Side chain changes in a minibinder against a secreted tick protein

The target is a putative 8.9 kDa secreted protein from Ixodes ticks, and the sequence used here may be just one domain of it.

Target sequence: MPSPVGVLYAAAVVVAFCHISDGSISRVAVPVKNGKCAYDGHLLSHNYALDRQSPCEKVICDTKQRVVYIGLCSPVANPENCEIRTREERYPYCCPQPYCGKP

The starting minibinder, 91 residues long: GKLIAYAREEGDYIIIDLRYDDDDEEDEDNFTRIIAKEESDTIKFIVKKGDTTTVKTFTFNEPDITADDLVNIFFLNQGGNLPDYELKEEQ

Computed backbone of the complex, before any changes:
């Protein structure tokens, strides 16, 4: 009955790409060079979200405050004492996760 | 319109009302309220809009969280960009 009015889920895809972790957040003061945040060898435009692998973090530049916000991986819950693995991917896929699957 | 964040402290809470300067004269429910309290080493983050309330807890790794931080984190947690807004602190 309701035409799948919400079937066009393009907005949901956009939300997934921009989600910052709700685990741990740092704010780090950075120089601004030529209108860009200078962070750890990167020059980032205002609002640019850099997803890094090493370290595994999301970095977002705020040139107005001259800071970057850094989204860190959430703590790992591992009550079954599974092997903790990381992937060679960019944040958030590089965050440690318990691997309880088999063989 | 221009987004304005009205920040105040009530006891241990920081309260931020997000409003656009070109609307809301008649609709008291058409704004977002952020209510935040630092508990030990975490931040309890309560967001109210209309009849909707969302609660999150996160760790902020700096000694003092500010109203600007809370506004920025709210928008980033919604999957958006850092907002262009004006902060007005109330007494």
């Amino acid at each position: 009955m309701p035409s799948p009015v919400g079937v066009l889920y393009a907005a949901a895809v956009v939300v997934a790409f921009c989600h910052i972790s709700d685990g741990s957040i740092s704010r780090v003061a950075v120089p601004v060079k030529n209108g860009k945040c200078a962070y750890d060898g990167h020059l980032l435009s205002h609002n640019y979200a850099l997803d890094r692998q090493s370290p595994c973090e999301k970095v977002i530049c705020d040139t107005k405050q001259r800071v970057v916000y850094i989204g860190l991986c959430s703590p790992v819950a591992n009550p079954e004492n599974c092997e903790i693995r990381t992937r060679e991917e960019r944040y958030p896929y590089c965050c440690p996760q318990p691997y309880c699957g088999k063989p | 319109g221009k987004l304005i964040a009205y920040a105040r402290e009530e006891g241990d809470y920081i309260i931020i009302d997000l409003r656009y300067d070109d609307d809301d004269e008649e609709d008291e429910d058409n704004f977002t309220r952020i209510i935040a309290k630092e508990e030990s080493d975490t931040i309890k983050f309560i967001v109210k809009k209309g009849d909707t309330t969302t609660v999150k807890t996160f760790t902020f790794n700096e000694p003092d969280i500010t109203a600007d931080d809370l506004v920025n984190i709210f928008f980033l947690n919604q999957g958006g960009n850092l907002p262009d807004y004006e902060l007005k602190e109330e007494q």

The site includes the target's loop S21 to S24, the strand I25 to V28 that follows it, strand residues N47 to A49, K58 to I60, D62 and Y69 to G71, and loop residue Q65. The binder meets it with its fifth strand, its first helix and the loops after each. All structures and binding outcomes here come from computation, not measurement. Each trial is compared with the parent sequence, meaning the best design up to that point.

The first trial, F60W, leaves predicted affinity about the same. Binder position 60 sits in the loop after the fifth strand, and either aromatic ring rests against target I25 and R27. The bigger ring finds no new partner, and the parent keeps F60.

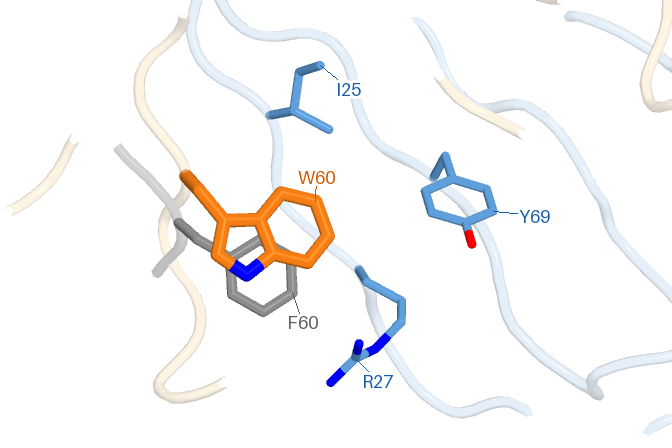
F60W near target I25, R27 and Y69, with the old side chain gray, the new one orange and target residues blue. Throughout, dashed lines are the polar contacts of just the one model drawn; the discussion ignores those that don't recur across predictions.

With D69K, predicted affinity falls. In the binder's helix, D69 forms a salt bridge with target R27 and a hydrogen bond with target Y69. Lysine loses both and puts a positive charge beside the arginine, which probably accounts for the loss and the shifted pose.

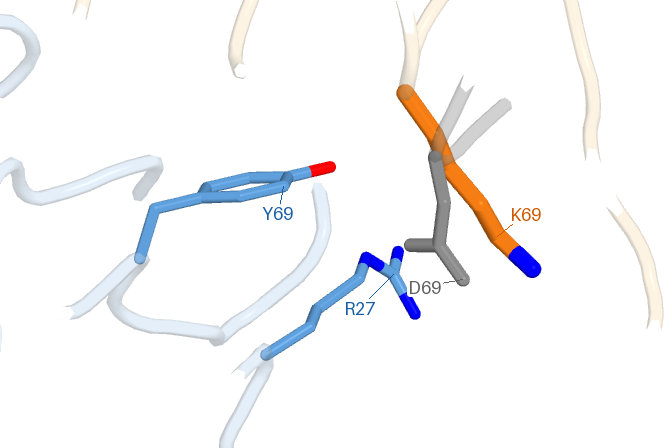
D69K with target R27 and Y69.

F60L + D64T + N81L is expected to reduce affinity. In these binder loops, L60 only grazes target I25 and loses R27, T64 gives up a faint contact with R27, and L81 loosens the contact with target N47. The pose shifts, and binder T59 loses its backbone hydrogen bonds to target G23 and I25. No one change can be singled out.

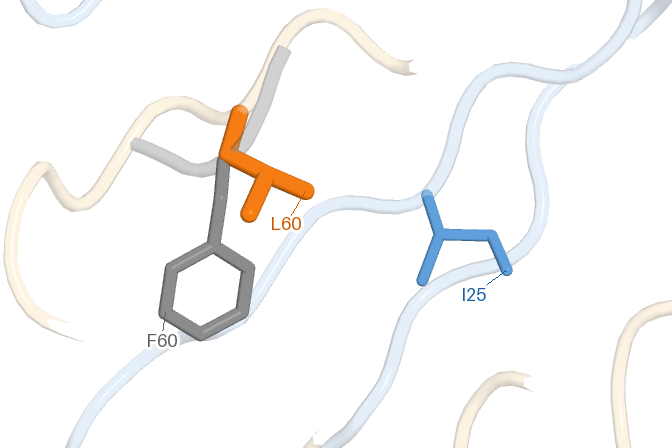
F60L beside target I25, with the old binder laid onto the new pose.

T66V makes no real difference to predicted affinity. This binder loop residue skims target R27 as threonine and target Q65 as valine. The pose shifts, but neither side chain seems to contribute much, and T66 stays.

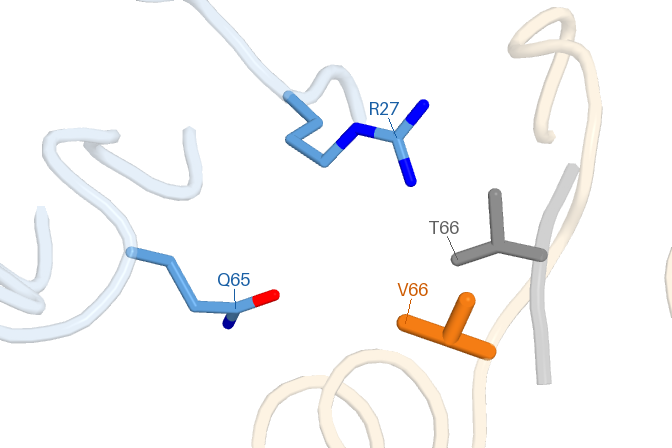
T66V with target R27 and Q65.

D69Y is predicted to destabilize the complex severely. The variant cannot be placed with confidence, so there are no new contacts to read. Like lysine, tyrosine removes the carboxylate that pairs with target R27 and Y69, and its bulk may add to the problem.

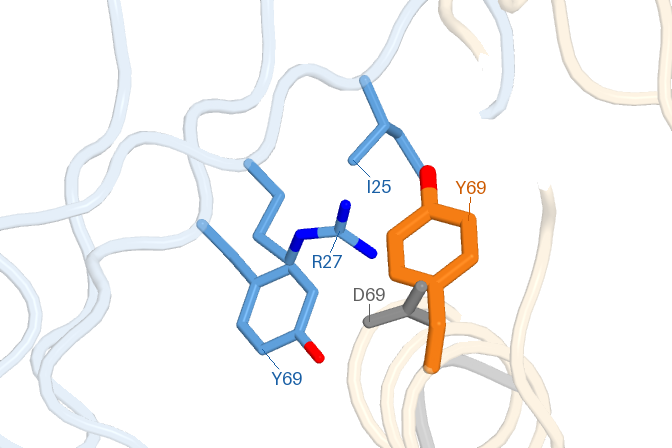
D69Y laid onto the earlier design's pose, with target I25, R27 and Y69.

For F60W + D64K, the modelled interaction gets much weaker. The pose shifts, though binder W60 still lies against target I25 and R27, and position 64 still just brushes R27. Since F60W alone is neutral on this parent, suspicion falls on D64K or the combination. A positive charge near R27 is a plausible cause.

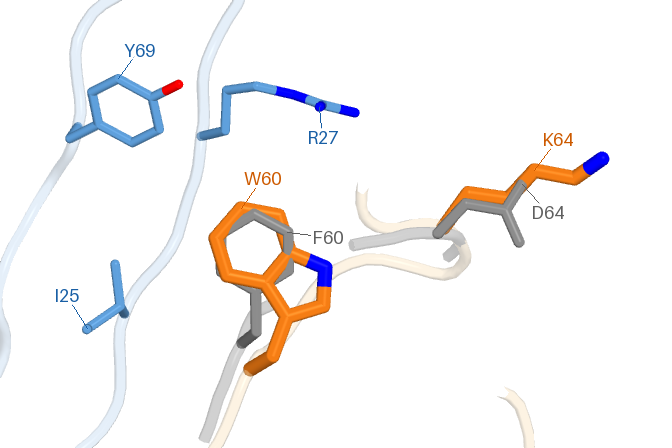
F60W + D64K with target I25, R27 and Y69, the old binder laid onto the new pose.

Predicted affinity falls sharply with G79R. The binder's loop glycine has only a glancing contact with target H19, and the arginine variant has no reliable pose. The loop may need glycine's flexibility or small size, but the contacts cannot settle that.

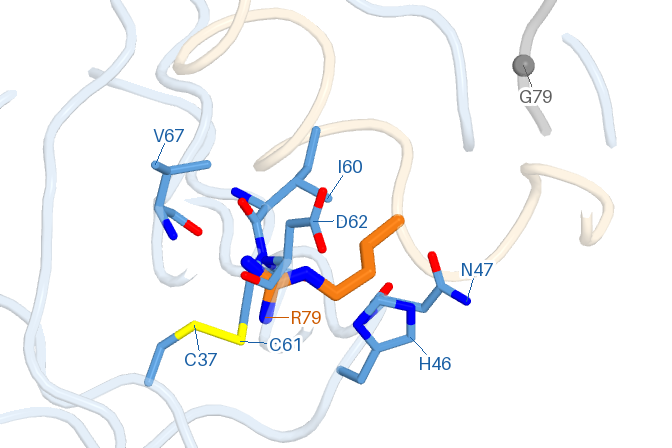
G79R laid onto the earlier design's pose, with target C37, H46, N47, I60, C61, D62 and V67.

E62K is expected to reduce affinity greatly. The binder's loop residue E62 lies along target R27 and hydrogen bonds to its backbone. With lysine there, no dependable pose emerges. Repulsion from R27 is the likely reason, much as with D69K.

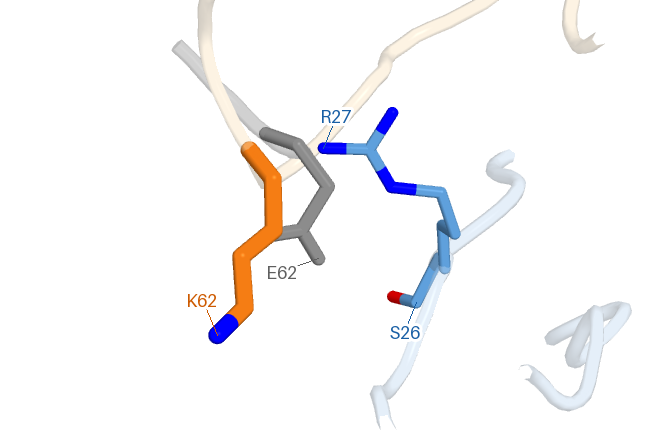
E62K with target S26 and R27.

With K56R + D68E + N77V, predicted affinity rises, and this becomes the parent sequence. On the binder's fifth strand, R56 turns lysine's slight contact with target D22 into a salt bridge. In the helix, E68 reaches target Q65, although it nears the like charge of target D62, and V77 grazes target D22 and I25. The pose shifts, bringing binder L76 against target I25 and K58. The salt bridge is an appealing explanation, but none of these changes is tested alone.

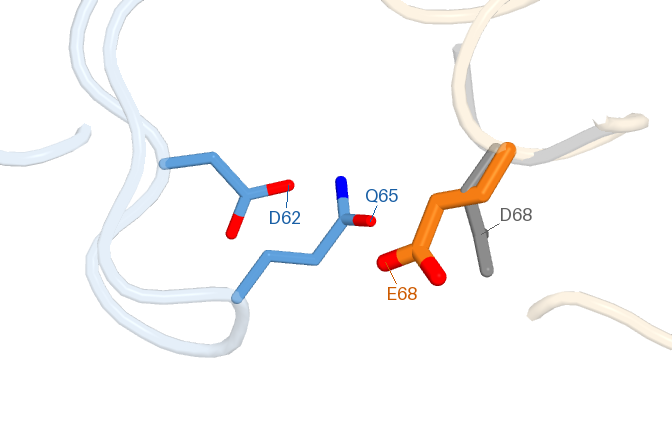
D68E with target D62 and Q65, the old binder laid onto the new pose.

T52I + V77I has little effect on the modelled interaction. Binder strand position 52 makes no lasting target contact either way. In the helix, I77 sits more firmly against target I25, while binder L82 loses target I60. These may offset each other, and neither change is kept.

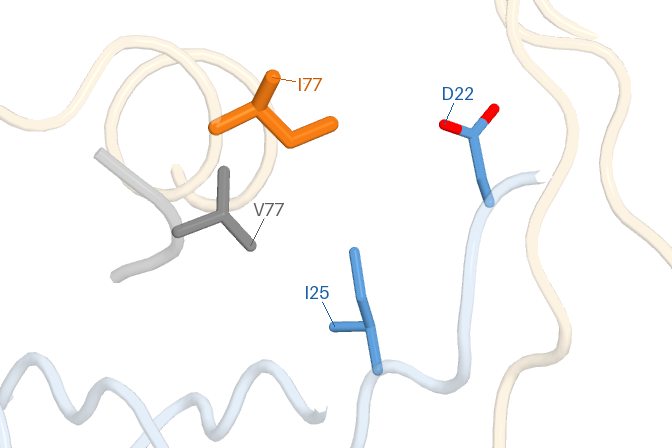
V77I with target D22 and I25.

Predicted affinity holds steady with N72P. The binder's helix loses a hydrogen bond to target D62 but keeps its contact with target Y69, and binder E68 moves away from that aspartate and gains a backbone hydrogen bond with target Q65. Proline usually strains a helix, so the tolerance is surprising. N72 stays.

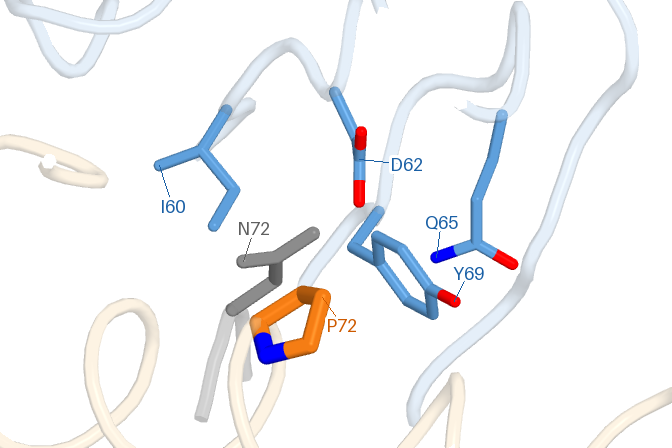
N72P with target I60, D62, Q65 and Y69.

When F60W is tried on this parent, the modelled interaction gets weaker. Tryptophan keeps target I25 and R27 and also reaches target Y69, while binder T59 loses its hydrogen bond to target S24 and binder N61 gains one. The contacts offer no clear reason for the decline.

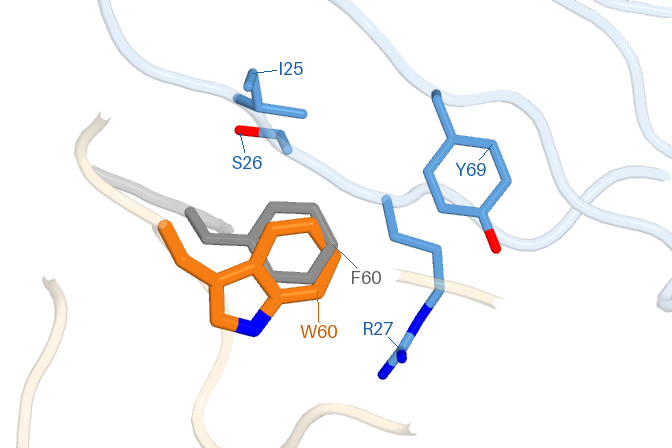
F60W with target I25, S26, R27 and Y69, the old binder laid onto the new pose.

E62Q + F75Y is predicted to stabilize the complex, and both changes are carried forward. In this parent, binder E62 merely rests against target R27, whereas Q62 hydrogen bonds to both its backbone and its side chain. An amide can donate as well as accept hydrogen bonds, which may suit this spot. Y75, in the binder's helix, adds only a light touch on target I60, so Q62 looks the likelier contributor, though it is not isolated.

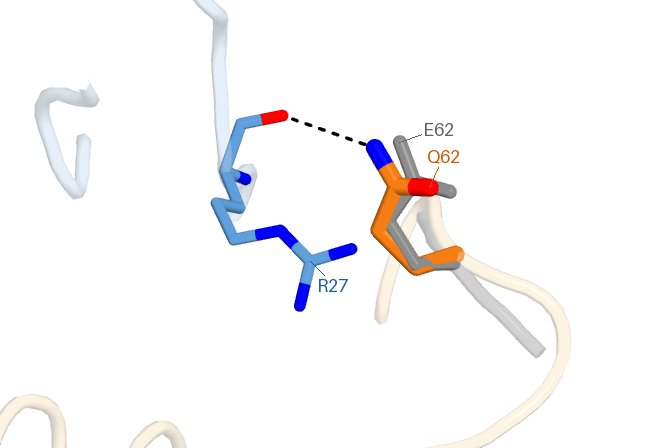
E62Q with target R27.

D51E + F60M + G79Y makes the modelled interaction far weaker. Binder M60 keeps target I25 but loses R27, as leucine did. In other binder loops, E51 loses faint contacts with target V15 and A16, and Y79 loses one with target K58. The pose shifts, and binder V55 loses backbone pairing with target C18 and I20. Losing the ring at 60 or the glycine at 79 could each matter.

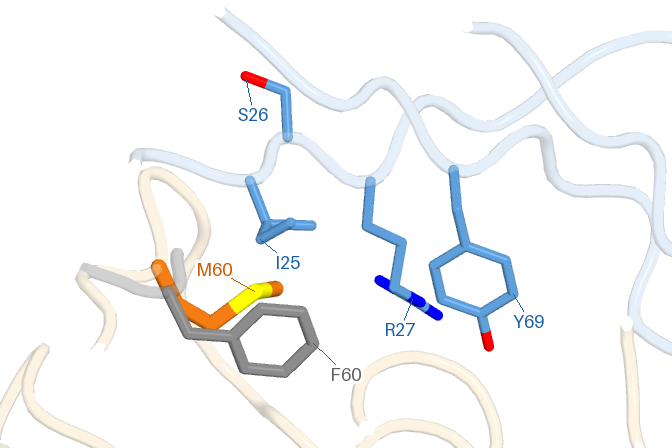
F60M with target I25, S26, R27 and Y69.

Predicted affinity drops steeply for F58Q + N72H + I73F. On the binder's strand, Q58 keeps target I25 and swaps D22 for G23. In the helix, H72 adds a hydrogen bond to target D62, F73 reaches target Y69 as well as I25, and elsewhere the V55 pairing is lost again. A polar residue and a bulkier one may fit poorly around I25, but the blame cannot be divided.

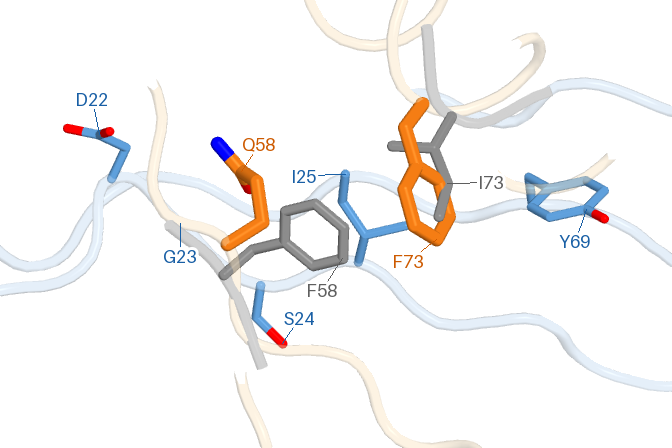
F58Q + I73F with target D22, G23, S24, I25 and Y69.

P83E + Y85M is predicted to destabilize the complex. Both lie in a binder loop at the fringe of the site: position 83 skims target N47 before and after, and M85 loses tyrosine's slight contact with target K64. The V55 pairing also goes. Removing proline may loosen the loop, though the direct contacts explain little.

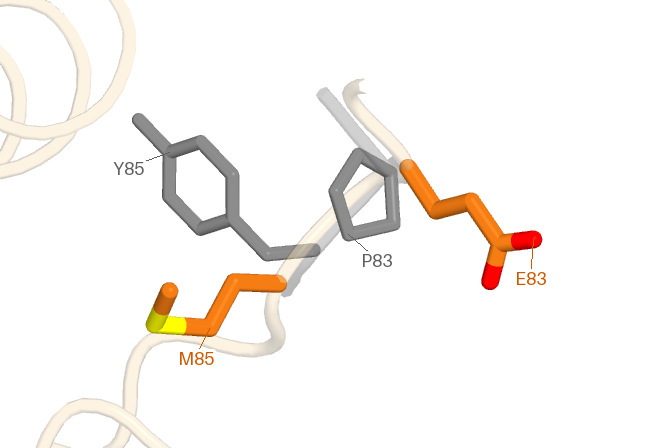
P83E + Y85M, with no target residue close enough to draw.

T32V + E38N is expected to reduce affinity substantially. Both sit on the binder's third strand, without steady target contact before or after. The pose shifts and the V55 pairing is lost, so any effect is presumably indirect, perhaps through the binder's own sheet.

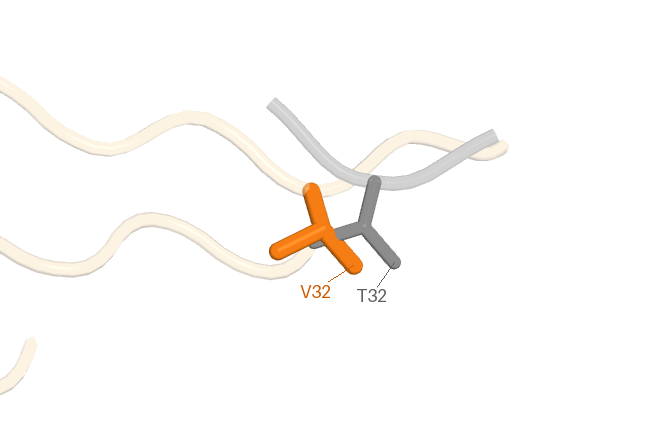
T32V, with the old binder laid onto the new pose and no target residue close enough to draw.

L82V is expected to enhance affinity, and it joins the parent sequence. The binder's loop leucine contacts target N47 and hydrogen bonds to it through the backbone. Valine pairs backbone to backbone with N47 and also reaches target I60, while binder N81 gains target Y48. A shorter, branched side chain may seat the loop better against the target's strand. The V55 pairing disappears here too, so its loss alone seems a poor explanation for the preceding declines.

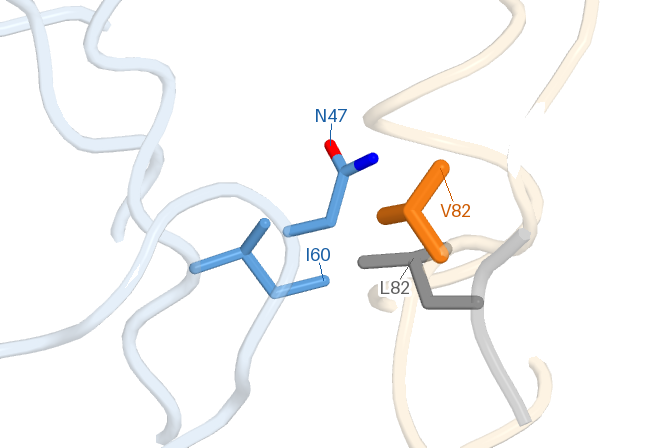
L82V with target N47 and I60.

On this parent, F60W leaves predicted affinity essentially unchanged. Tryptophan adds target S26 to its contacts with I25 and R27, but binder N61 loses S26 and its hydrogen bond to the R27 backbone. It looks like an even trade, and F60 stays.

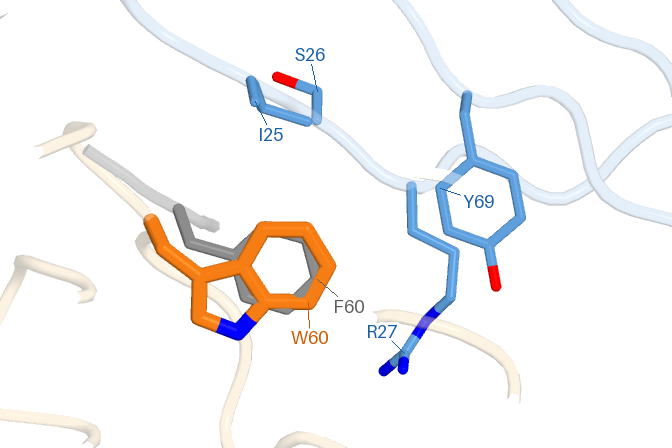
F60W with target I25, S26, R27 and Y69.

The best design overall is the L82V variant, which carries K56R + E62Q + D68E + F75Y + N77V + L82V. Its predicted affinity is far above that of the starting design, and its interface is modelled with confidence.

Final sequence: GKLIAYAREEGDYIIIDLRYDDDDEEDEDNFTRIIAKEESDTIKFIVKKGDTTTVRTFTFNQPDITAEDLVNIFYLVQGGNVPDYELKEEQ

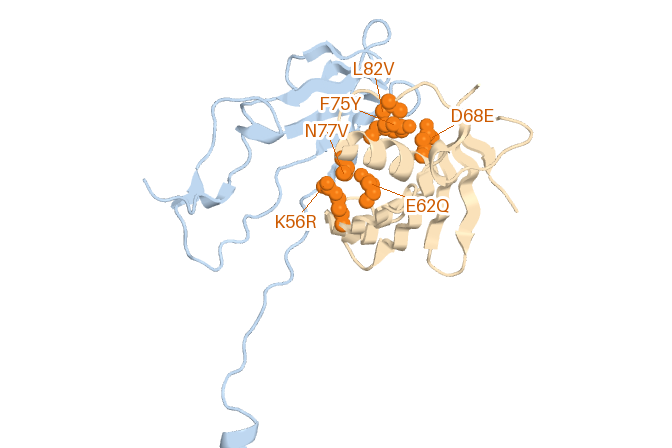
The final complex, with the target pale blue, the binder pale orange and side chains that differ from the start as orange spheres.

The predictions favor a binder strand that pairs with the target's backbone, as T57 does with target D22 and T59 with target G23 and I25. Around target I25 they favor hydrophobic side chains: binder F58, F60, I73 and L76, the last also covering target K58, I60, Y69 and G71. Phenylalanine is the safest choice at binder position 60. Tryptophan never improves on it, and leucine and methionine appear only in combinations predicted to bind less well.

Target R27 is best served in these models by aspartate at binder position 69, which also bonds to target Y69, and by a hydrogen bonding side chain such as glutamine at 62. At the edges, the predictions favor valine at binder position 82, against target N47 and I60. Arginine at 56 accompanies a predicted gain, though it ends up touching target D22 without the salt bridge.

The predictions argue against lysine near target R27, tyrosine at binder position 69, and large residues in place of binder G79. Extra contacts do not guarantee a predicted gain, and even changes away from the interface can carry a large predicted cost.